The surface this antibody covers is made of exposed loops beside a helical stretch and several strands. It belongs to a bacterial YCII-related domain-containing protein, and the binder is an Fv, a pair of heavy and light variable domains.

The target sequence: MPQYAAIIYASDVDPTRPEAADLMKDYNEFGEGARAVIRGGAALYPTATATTVRVTGGKGGDLVTSDGPYAETKEALTGFYLLECADLDEAVKVAARIPGAWDGAIEVRPVVDFGQ

The starting Fv: VH: QVQLQESGPGLVKPSETLSLTCTVSGGSISTKYVSWGWIRQPPGKGLEWIGSIDYLRDTSYNPSLKSRVTISVDTSKNQFSLKMNSMTAADTAVYYCARGEPFFSNFNPPAVSLAFAYWGQGTLVTVSS VL: QSALTQPPSVSGAPGQRVAISCTGSSADSGFENGIHWYQQLPRTAPKLLIYGNDERPSGVPDRFSGSQSGTSASLVITGLQPEDEADYFCQSFELSTRLSVFGTGTKVTVL

Predicted complex (target, then binder):
């Protein structure tokens, strides 16, 4: 059965703050309702915790790091799910129930299956 | 490795104010997303959470103690402190400082919680004339 | 403030299974955020044993496991060892209020 990445772009909130409590409850409800299709995922800390890594000069070149996310956007990458769905139509219906879809966006992309 | 150590008086007179300090080493008191807590244990009894202060300096206190507890941070000394007014014999306990870590469910759904992963060794405070 | 209810003591022989319950009130909203468990050996500080109901920190043996359903959680020790003789505490956390609550504690005795 195919897998799809559901990539969450939403407000860059701190999930450890009391004001995030209602949002976290919504994610709990989604997770319970979609348990049968969820195969993985993670919530991410705010973009202020990110470190962007580059290597200059190609393979074996110089390590360069910078604080913050690769892309600075109003809707930040806040997390993702891996979904096992029969097809894209099912994956889109599941993704529409992710809270990040309501005031952000979910990017649904098929996962490459190198074993088949 | 983060280490915590309590310091302060071992004896406090009734009605006086307890003042304890927790010194943090091997890490910063300003580490994002963590909380710094005080927990006490009367001899032979269970653990009681007193209160915590988070990385944004927001405090939360046990409702039964809130009226007489203050927790604060001194960034320059890498310390956080507990003040507890109006001490009585019932407040005799071992006092622990601890660092609270945010935890998320890995499976489903994402739940945010706080668990105390690092603890000081504890300091006994006796309230006696 | 209400503590989470635990049995005062449980006991078992070496190699046996013991279970420790942790029960909140019907109004306790902290259970949905996960229950944590601490082991306190005699004359030592508590140590985080289980977090988020069932996750083990590095160094905690897999004979320790946890579960949660509704307002009740359980810590299970299989293959009970003499060094498991300690006090065990559960703890809840409610994000909206940032309140933490410890359980009443359970003494595990190895016979």
């Amino acid at each position: 059965m195919p897998q799809y990445a559901a990539i969450i772009y939403a407000s860059d909130v701190d999930p450890t703050r009391p004001e995030a409590a209602d949002l976290m409850k919504d994610y709990n409800e989604f997770g319970e309702g979609a348990r049968a299709v969820i195969r993985g995922g993670a919530a991410l800390y705010p973009t202020a915790t990110a470190t962007t890594v580059r290597v200059t000069g190609g393979k074996g070149g110089d390590l360069v790091t910078s604080d913050g996310p690769y892309a600075e956007t109003k809707e930040a990458l806040t997390g993702f799910y891996l979904l096992e769905c029969a097809d894209l139509d099912e994956a889109v219906k599941v993704a529409a129930r992710i809270p990040g879809a309501w005031d952000g966006a979910i990017e649904v992309r098929p996962v490459v299956d190198f074993g088949q | 490795q983060v280490q915590l150590q309590e310091s302060g008086p071992g004896l406090v007179k009734p009605s006086e104010t307890l003042s304890l300090t927790c010194t943090v080493s091997g890490g910063s008191i300003s580490t994002k997303y963590v909380s710094w807590g005080w927990i006490r244990q009367p001899p032979g009894k269970g653990l009681e959470w007193i209160g915590s202060i988070d990385y944004l300096r927001d405090t939360s206190y046990n409702p039964s103690l809130k009226s007489r507890v203050t927790i604060s941070v001194d960034t320059s000394k890498n310390q956080f402190s507990l003040k507890m007014n109006s001490m009585t014999a019932a407040d005799t306990a071992v006092y622990y400082c601890a660092r609270g870590e945010p935890f998320f469910s890995n499976f489903n759904p994402p739940a945010v919680s706080l668990a105390f992963a690092y603890w000081g060794q504890g300091t006994l405070v006796t309230v006696s004339s | 403030q209400s503590a989470l209810t635990q049995p005062p003591s449980v006991s078992g022989a070496p190699g046996q299974r013991v279970a420790i319950s942790c029960t909140g009130s019907s109004a306790d909203s902290g259970f949905e955020n996960g229950i944590h468990w601490y082991q306190q050996l005699p004359r030592t500080a508590p140590k985080l044993l289980i977090y988020g109901n069932d996750e083990r920190p590095s160094g905690v043996p897999d004979r320790f496991s946890g579960s949660q359903s509704g307002t009740s959680a359980s810590l299970v020790i299989t293959g009970l060892q003499p060094e498991d003789e300690a006090d065990y505490f559960c703890q809840s956390f409610e994000l909206s209020t940032r309140l933490s609550v410890f359980g009443t504690g359970t003494k595990v005795t190895v016979l």

Every structure and every effect on binding described here is computed, not measured. Binder residues carry H: or L: for the heavy or light chain, and target residues have no prefix. Numbering runs sequentially along each chain and follows no antibody scheme. Each variant is built on, and compared with, the best design so far, called the reference.

H:Leu56, in CDR-H2, rests against the target's Arg17. What does H:Leu56Trp do to binding? Predicted binding becomes weaker, so the starting design remains the reference. The variant cannot be placed reliably on the target. The large indole may be hard to fit beside Arg17, but there are no trustworthy contacts to confirm that.

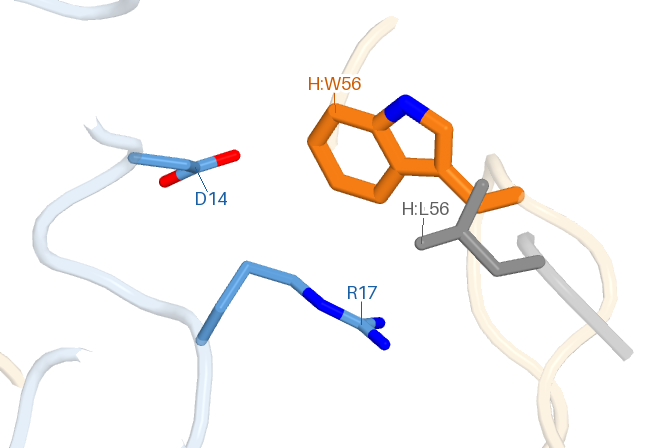
H:Leu56Trp near Asp14 and Arg17, with the old side chain gray, the new one orange and target residues blue. Each close-up shows one of several predicted models, with close polar atoms joined by dashes; only those that persist from model to model count as bonds in the text.

Besides H:Leu56 on Arg17, the reference has H:Phe107 grazing Ile38 and L:Leu95 lying across Thr16, Arg17, Pro18 and Ala21. Does H:Leu56Arg/H:Phe107Tyr/L:Leu95Gly gain affinity? No, it lowers the expected affinity and is dropped. Again no dependable binding mode emerges. An arginine next to Arg17 could repel it, and glycine gives up a whole packing side chain, but the three effects cannot be separated.

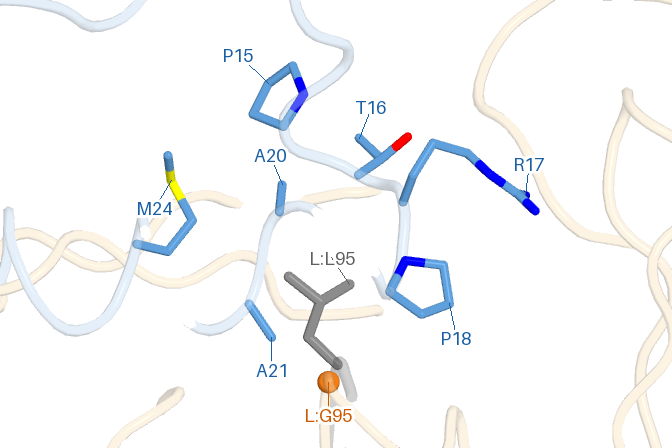
L:Leu95Gly, laid onto the reference pose, beside the target segment from Pro15 to Met24.

H:Tyr33, in CDR-H1, touches Asp14, Tyr45, Pro46 and Thr49, while L:Leu95 covers the patch around Pro18. Does H:Tyr33Met/L:Leu95Phe weaken or strengthen binding? It is predicted to weaken it, and the reference stands. The modelled complex is too uncertain to show whether losing one ring or adding the other is responsible.

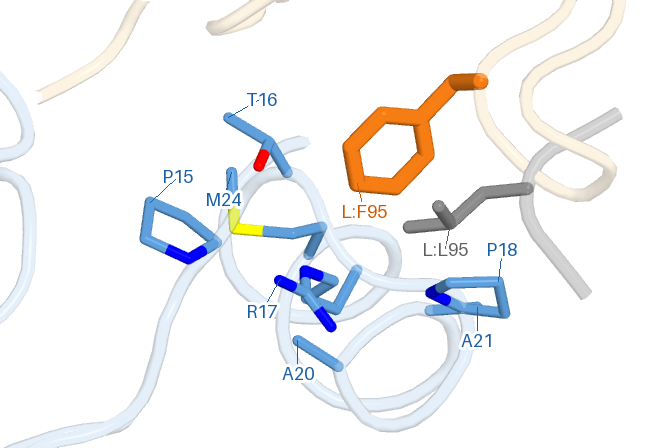
L:Leu95Phe with target residues including Thr16, Arg17, Pro18 and Ala21.

H:Pro110, in CDR-H3, only brushes Met24 and Asn28, and L:Phe31 has no lasting contact with the target. Is H:Pro110Met/L:Phe31Leu likely to reinforce the interaction? Yes, the prediction is a stronger interaction, and this variant becomes the reference.

H:Met110 reaches Tyr27 and Ala43, spanning helix and strand, while L:Leu31 stays off the target. Its neighbours in the sequence matter little here, but those of H:Met110 engage: H:Phe107 meets Arg35, H:Asn108 hydrogen-bonds to Asn28, and H:Pro109 settles on Gly41. A long, flexible hydrophobic side chain probably fills space that proline cannot reach, although the light-chain change may also contribute.

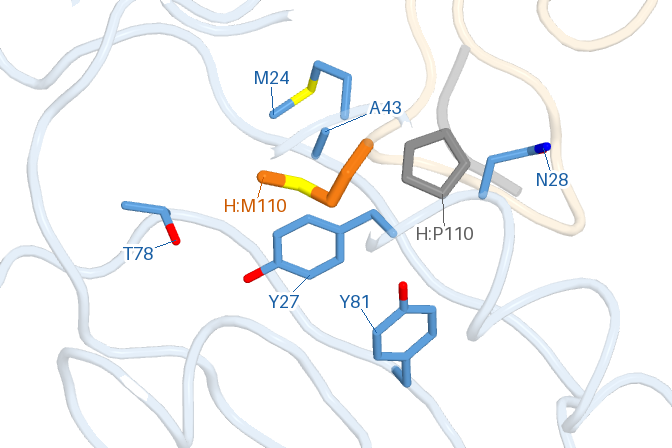
H:Pro110Met among Met24, Tyr27, Asn28, Ala43, Thr78 and Tyr81.

H:Pro109 now sits against Gly41 and Tyr81, and H:Tyr33 still spans Asp14 and the Tyr45 loop. Is H:Tyr33Asn/H:Pro109Val a help, a hindrance or neither? A hindrance to predicted binding, so neither change is kept. With no reliable pose to inspect, one can only suspect that asparagine offers too little surface, or that valine loosens a loop shaped by proline.

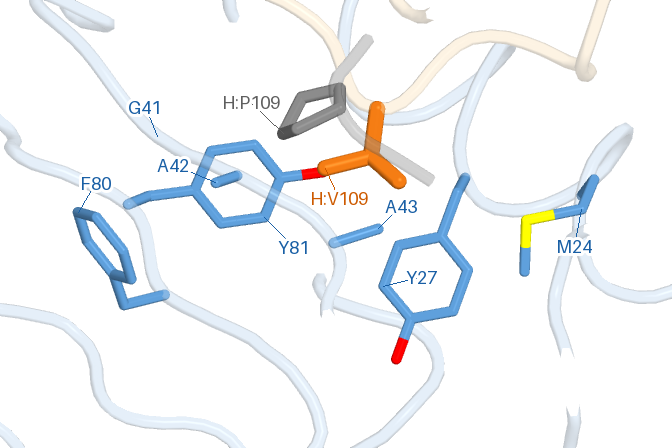
H:Pro109Val with target residues including Gly41, Ala43 and Tyr81.

H:Ala117 makes no consistent contact, whereas L:Glu32 has a backbone hydrogen bond with Asn28. How does H:Ala117Gly/L:Glu32Leu alter the interaction? It leaves the computed interaction about the same, and the reference is retained. Neither new residue holds on to the target, which suggests that this hydrogen bond is dispensable.

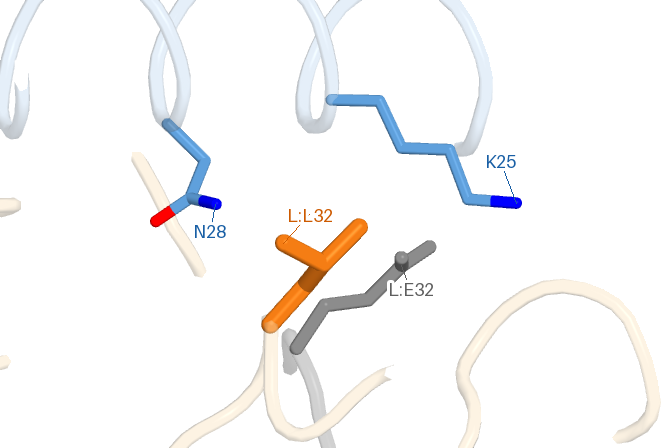
L:Glu32Leu near Lys25 and Asn28.

H:Ala111 leans on Asn28, and H:Gly100, at the base of CDR-H3, has no regular partner on the target. What follows from H:Gly100Gln/H:Ala111Val? Modelled binding becomes stronger, and both changes enter the reference.

H:Val111 touches Tyr27 as well as Asn28, while H:Gln100 remains out of contact. H:Asn108 trades its bond to Asn28 for bonds to the Tyr27 backbone and to Tyr81, and H:Pro109 forms a backbone-to-backbone hydrogen bond with Ala43. H:Val112 lets go of Thr16, and L:Glu32 loses its bond with Asn28. The pair seems to seat the loop better between helix and strands, perhaps helped by valine's extra bulk.

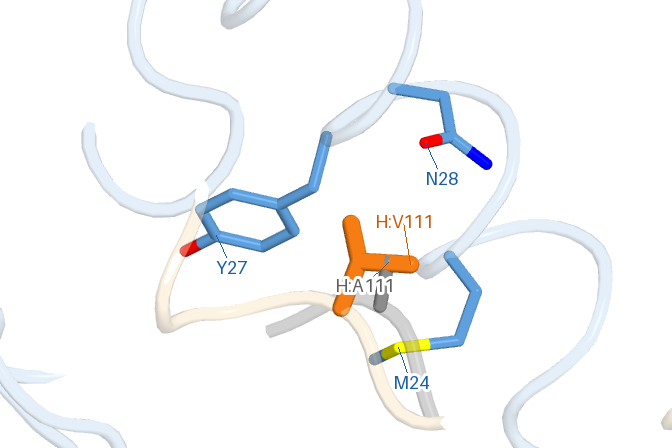
H:Ala111Val beside Met24, Tyr27 and Asn28.

H:Tyr33 continues to contact Asp14, Tyr45, Pro46 and Thr49. Is H:Tyr33Gln, on its own, a gain in affinity? No, predicted affinity falls, and tyrosine stays. Glutamine keeps only the Tyr45 contact, and H:Asn108 reverts from Tyr27 and Tyr81 to Asn28. A flexible amide probably supports this edge of the interface less well than a flat ring.

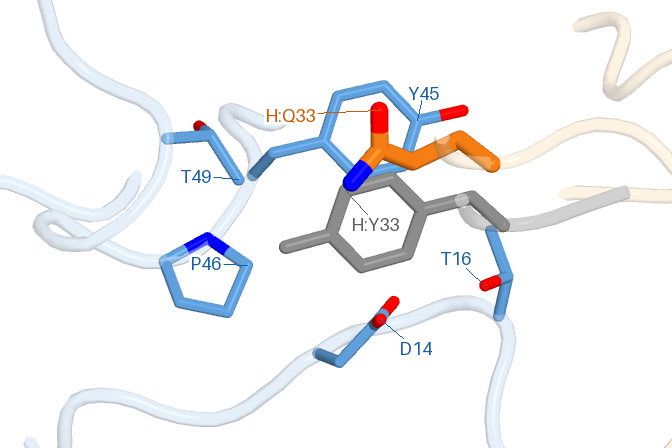
H:Tyr33Gln with Asp14, Thr16, Tyr45, Pro46 and Thr49.

H:Phe103 lies in CDR-H3 without any persistent target contact. Does H:Phe103Leu strengthen binding or weaken it? It strengthens predicted binding by a large margin and gives the new reference.

Leucine makes no steady contact either, so direct packing does not explain the gain. Elsewhere, H:Phe104 picks up Tyr45, H:Pro109 adds Gly40 and H:Leu114 meets Thr16, while L:Leu95 and L:Arg98 give up their contacts with Thr16. The smaller side chain may let the heavy-chain loop settle more comfortably.

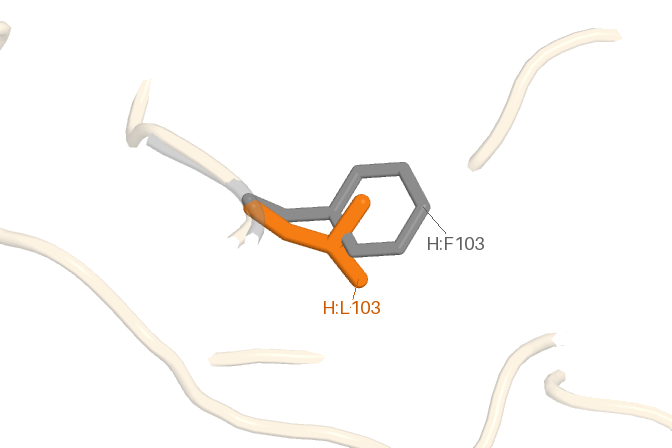
H:Phe103Leu, with no target residue close enough to be drawn.

H:Met110 is by now surrounded by Ile8, Tyr27, Ala43, Gly79 and Tyr81, and H:Leu56 still lies on Arg17. Is H:Leu56Phe/H:Met110Phe likely to reinforce the interaction? No, it is expected to undermine it severely, and it is discarded.

Both phenylalanines keep their predecessors' partners, but H:Tyr33 loses Pro46, H:Tyr55 its hydrogen bond to Asp14, and H:Pro102 its contact with Tyr45. A rigid ring in the methionine's pocket might shift the whole binder, though this variant does not isolate that change. Touching the same residues need not mean fitting them equally well.

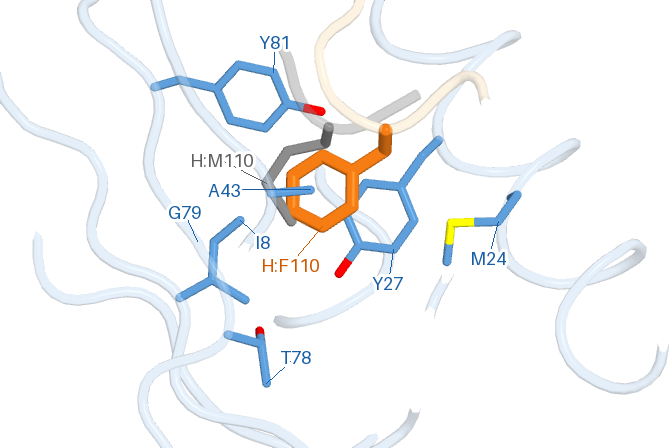
H:Met110Phe among target residues including Ile8, Tyr27, Ala43, Gly79 and Tyr81.

In the reference, H:Tyr55 hydrogen-bonds to Asp14 and L:Leu95 covers Arg17, Pro18, Ala20 and Ala21. What is the verdict on H:Tyr55Val/L:Leu95Val? It hinders modelled binding and is not carried forward.

H:Val55 loses touch with the target, and L:Val95 moves to Met24 and Lys25. H:Asp58 ends up near the like-charged Glu19, while H:Tyr33 slips off Pro46 and Thr49. Shortening both side chains appears to let the binder slide into a poorer position.

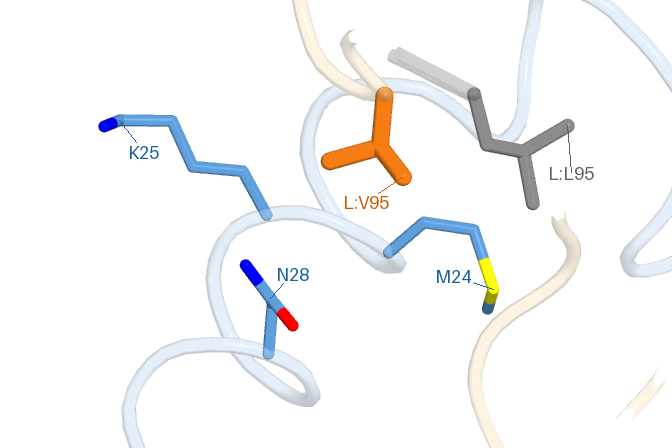
L:Leu95Val near Met24, Lys25 and Asn28, with the earlier binder laid onto the new pose.

H:Tyr33 rests on Asp14 and the Tyr45 loop, H:Asp58 forms a salt bridge with Arg17, and L:Ser29 has no stable contact. How does H:Tyr33His/H:Asp58Glu/L:Ser29Ile affect the interaction? The computed interaction is enhanced, and all three changes join the reference.

H:His33 stays against Tyr45 and hydrogen-bonds to Asp14, which H:Tyr55 releases. H:Glu58 preserves the salt bridge. L:Ile29 does not engage the target, but nearby L:Leu31 gains Lys25, while H:Pro102 loses Thr16 and Tyr45. Histidine plausibly suits its site by combining a ring with a polar group, but the credit belongs to the trio.

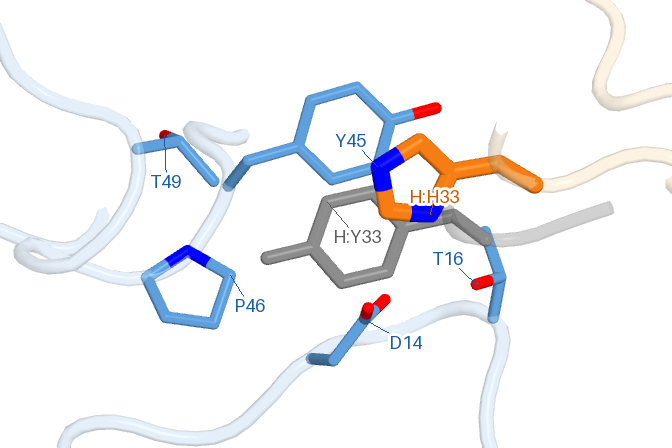
H:Tyr33His with Asp14, Thr16, Tyr45, Pro46 and Thr49.

H:Met110 still occupies the pocket lined by Ile8, Tyr27, Ala43, Gly79 and Tyr81. What is the consequence of H:Met110Asp? Binding is predicted to become weaker, so methionine remains. Aspartate touches only the tyrosines. It is probably too short for the pocket, and its charge would be costly to take out of water in such nonpolar surroundings.

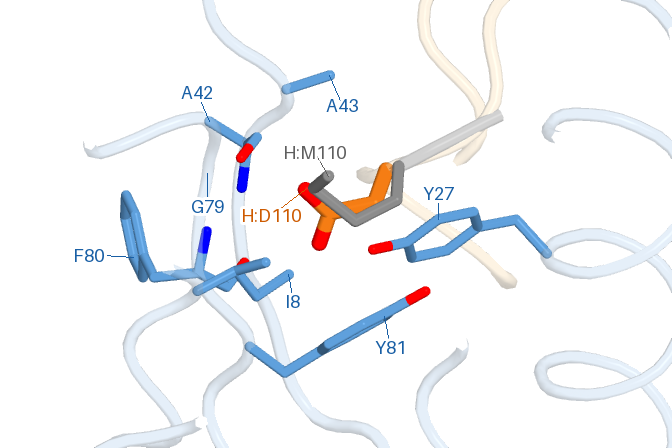
H:Met110Asp with target residues including Ile8, Tyr27, Ala43 and Tyr81.

Next door, H:Pro109 lies on Gly40, Gly41 and Tyr81 and shares a backbone hydrogen bond with Ala43. Does H:Pro109Ile raise affinity? No, the expected affinity drops sharply, and proline is kept.

Isoleucine retains the packing partners, but the bond with Ala43 disappears, and H:Asn108 swaps Tyr27 and Tyr81 for Asn28. Proline's constrained backbone likely holds the loop in the shape these hydrogen bonds require, something hydrophobic bulk cannot replace.

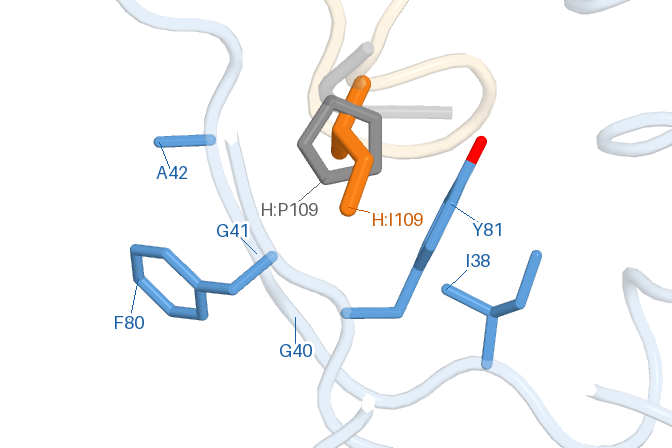
H:Pro109Ile beside Ile38, Gly40, Gly41, Ala42, Phe80 and Tyr81.

H:His33 engages Asp14 and Tyr45, H:Asn108 bonds to Tyr27 and Tyr81 while touching Gly31, and L:Arg98 rests on Pro18 near the like-charged Arg17. Does H:His33Met/H:Asn108Leu/L:Arg98Lys weaken or strengthen binding? It greatly weakens modelled binding, leaving the reference in place.

H:Met33 touches Asp14, Tyr45 and Pro46, and H:Leu108 touches Gly31 and Glu32, but neither keeps the earlier hydrogen bonds. H:Phe107 also leaves Arg35, while L:Lys98 behaves much as arginine does. The lost polar contacts are the likeliest cause, though their individual shares are unknown.

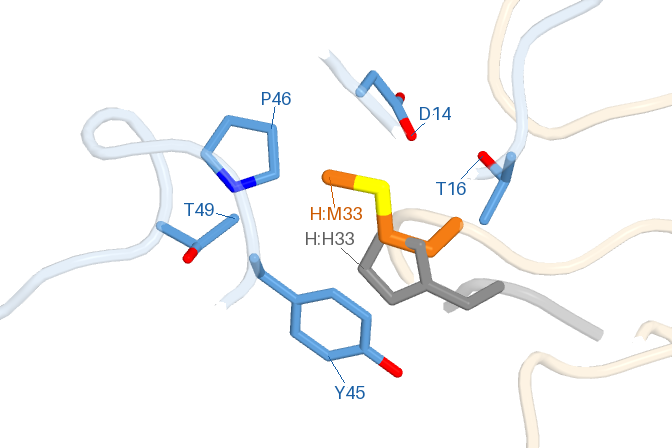
H:His33Met with Asp14, Thr16, Tyr45, Pro46 and Thr49.

H:Asp54 makes a salt bridge with Arg17, and H:Leu56 lies against the same residue. Is H:Asp54Phe/H:Leu56Phe likely to reinforce the interaction? No, it is predicted to leave it much as it is, and the reference does not change. Neither ring keeps a steady hold on the target. These contacts with Arg17 seem expendable, possibly because H:Glu58 still pairs with it.

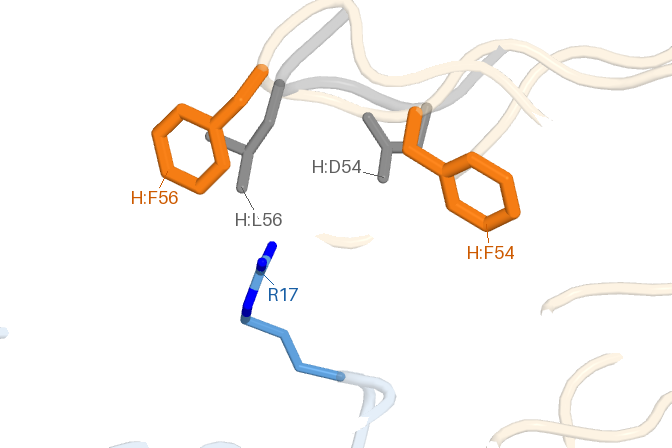
H:Asp54Phe/H:Leu56Phe near Arg17.

L:Leu31 touches Lys25 and has a backbone hydrogen bond with Asn28, while L:Arg98 sits on Pro18 close to Arg17. Is L:Leu31Gln/L:Arg98Val a help or a hindrance? Neither, by the prediction, so the reference is kept. L:Gln31 retains Lys25 but loses the hydrogen bond, and L:Val98 retains Pro18 without the charge repulsion. A small loss and a small gain may cancel, or neither may matter much.

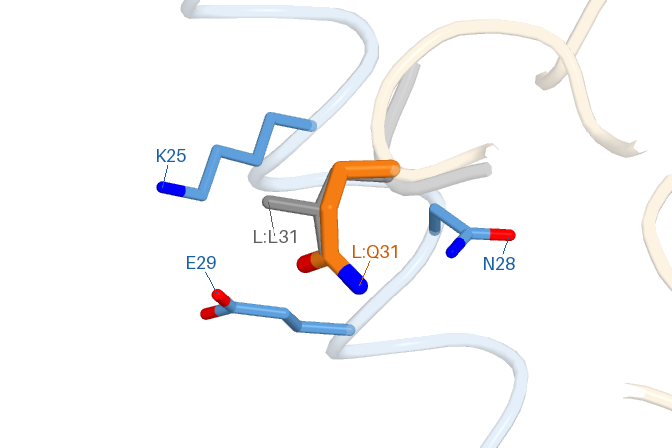
L:Leu31Gln near Lys25, Asn28 and Glu29.

The best design overall therefore carries H:Tyr33His/H:Asp58Glu/H:Gly100Gln/H:Phe103Leu/H:Pro110Met/H:Ala111Val and L:Ser29Ile/L:Phe31Leu. It is predicted to bind far better than the starting Fv, and its interface is modelled with confidence.

Its sequence: VH: QVQLQESGPGLVKPSETLSLTCTVSGGSISTKHVSWGWIRQPPGKGLEWIGSIDYLRETSYNPSLKSRVTISVDTSKNQFSLKMNSMTAADTAVYYCARQEPLFSNFNPMVVSLAFAYWGQGTLVTVSS VL: QSALTQPPSVSGAPGQRVAISCTGSSADIGLENGIHWYQQLPRTAPKLLIYGNDERPSGVPDRFSGSQSGTSASLVITGLQPEDEADYFCQSFELSTRLSVFGTGTKVTVL

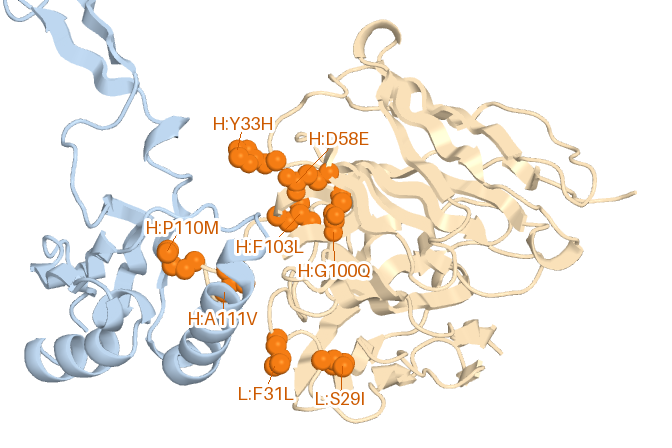
The final complex, with the target pale blue, the binder pale orange and side chains that differ from the start as orange spheres.

Against this target, the predictions favor a CDR-H3 seated between the Tyr27 helix and the strands bearing Ala43 and Tyr81. That means a hydrogen-bonding asparagine at H:108, proline at H:109, a long, flexible hydrophobic side chain at H:110 and a compact one at H:111. Leucine is preferred to phenylalanine at H:103, even without a direct contact.

Around this core, they favor a ring that can hydrogen-bond at H:33, facing Asp14 and Tyr45. The best design also keeps an acidic residue at H:58 for Arg17 and leucine at L:95 over Pro18, although neither is tested alone. H:54, L:31, L:32 and L:98 appear more tolerant.

The predictions argue against aspartate at H:110, isoleucine at H:109, glutamine at H:33 and tryptophan at H:56. With less certainty, because these changes come with others, they also discourage a rigid aromatic ring at H:110 and a nonpolar side chain at H:108.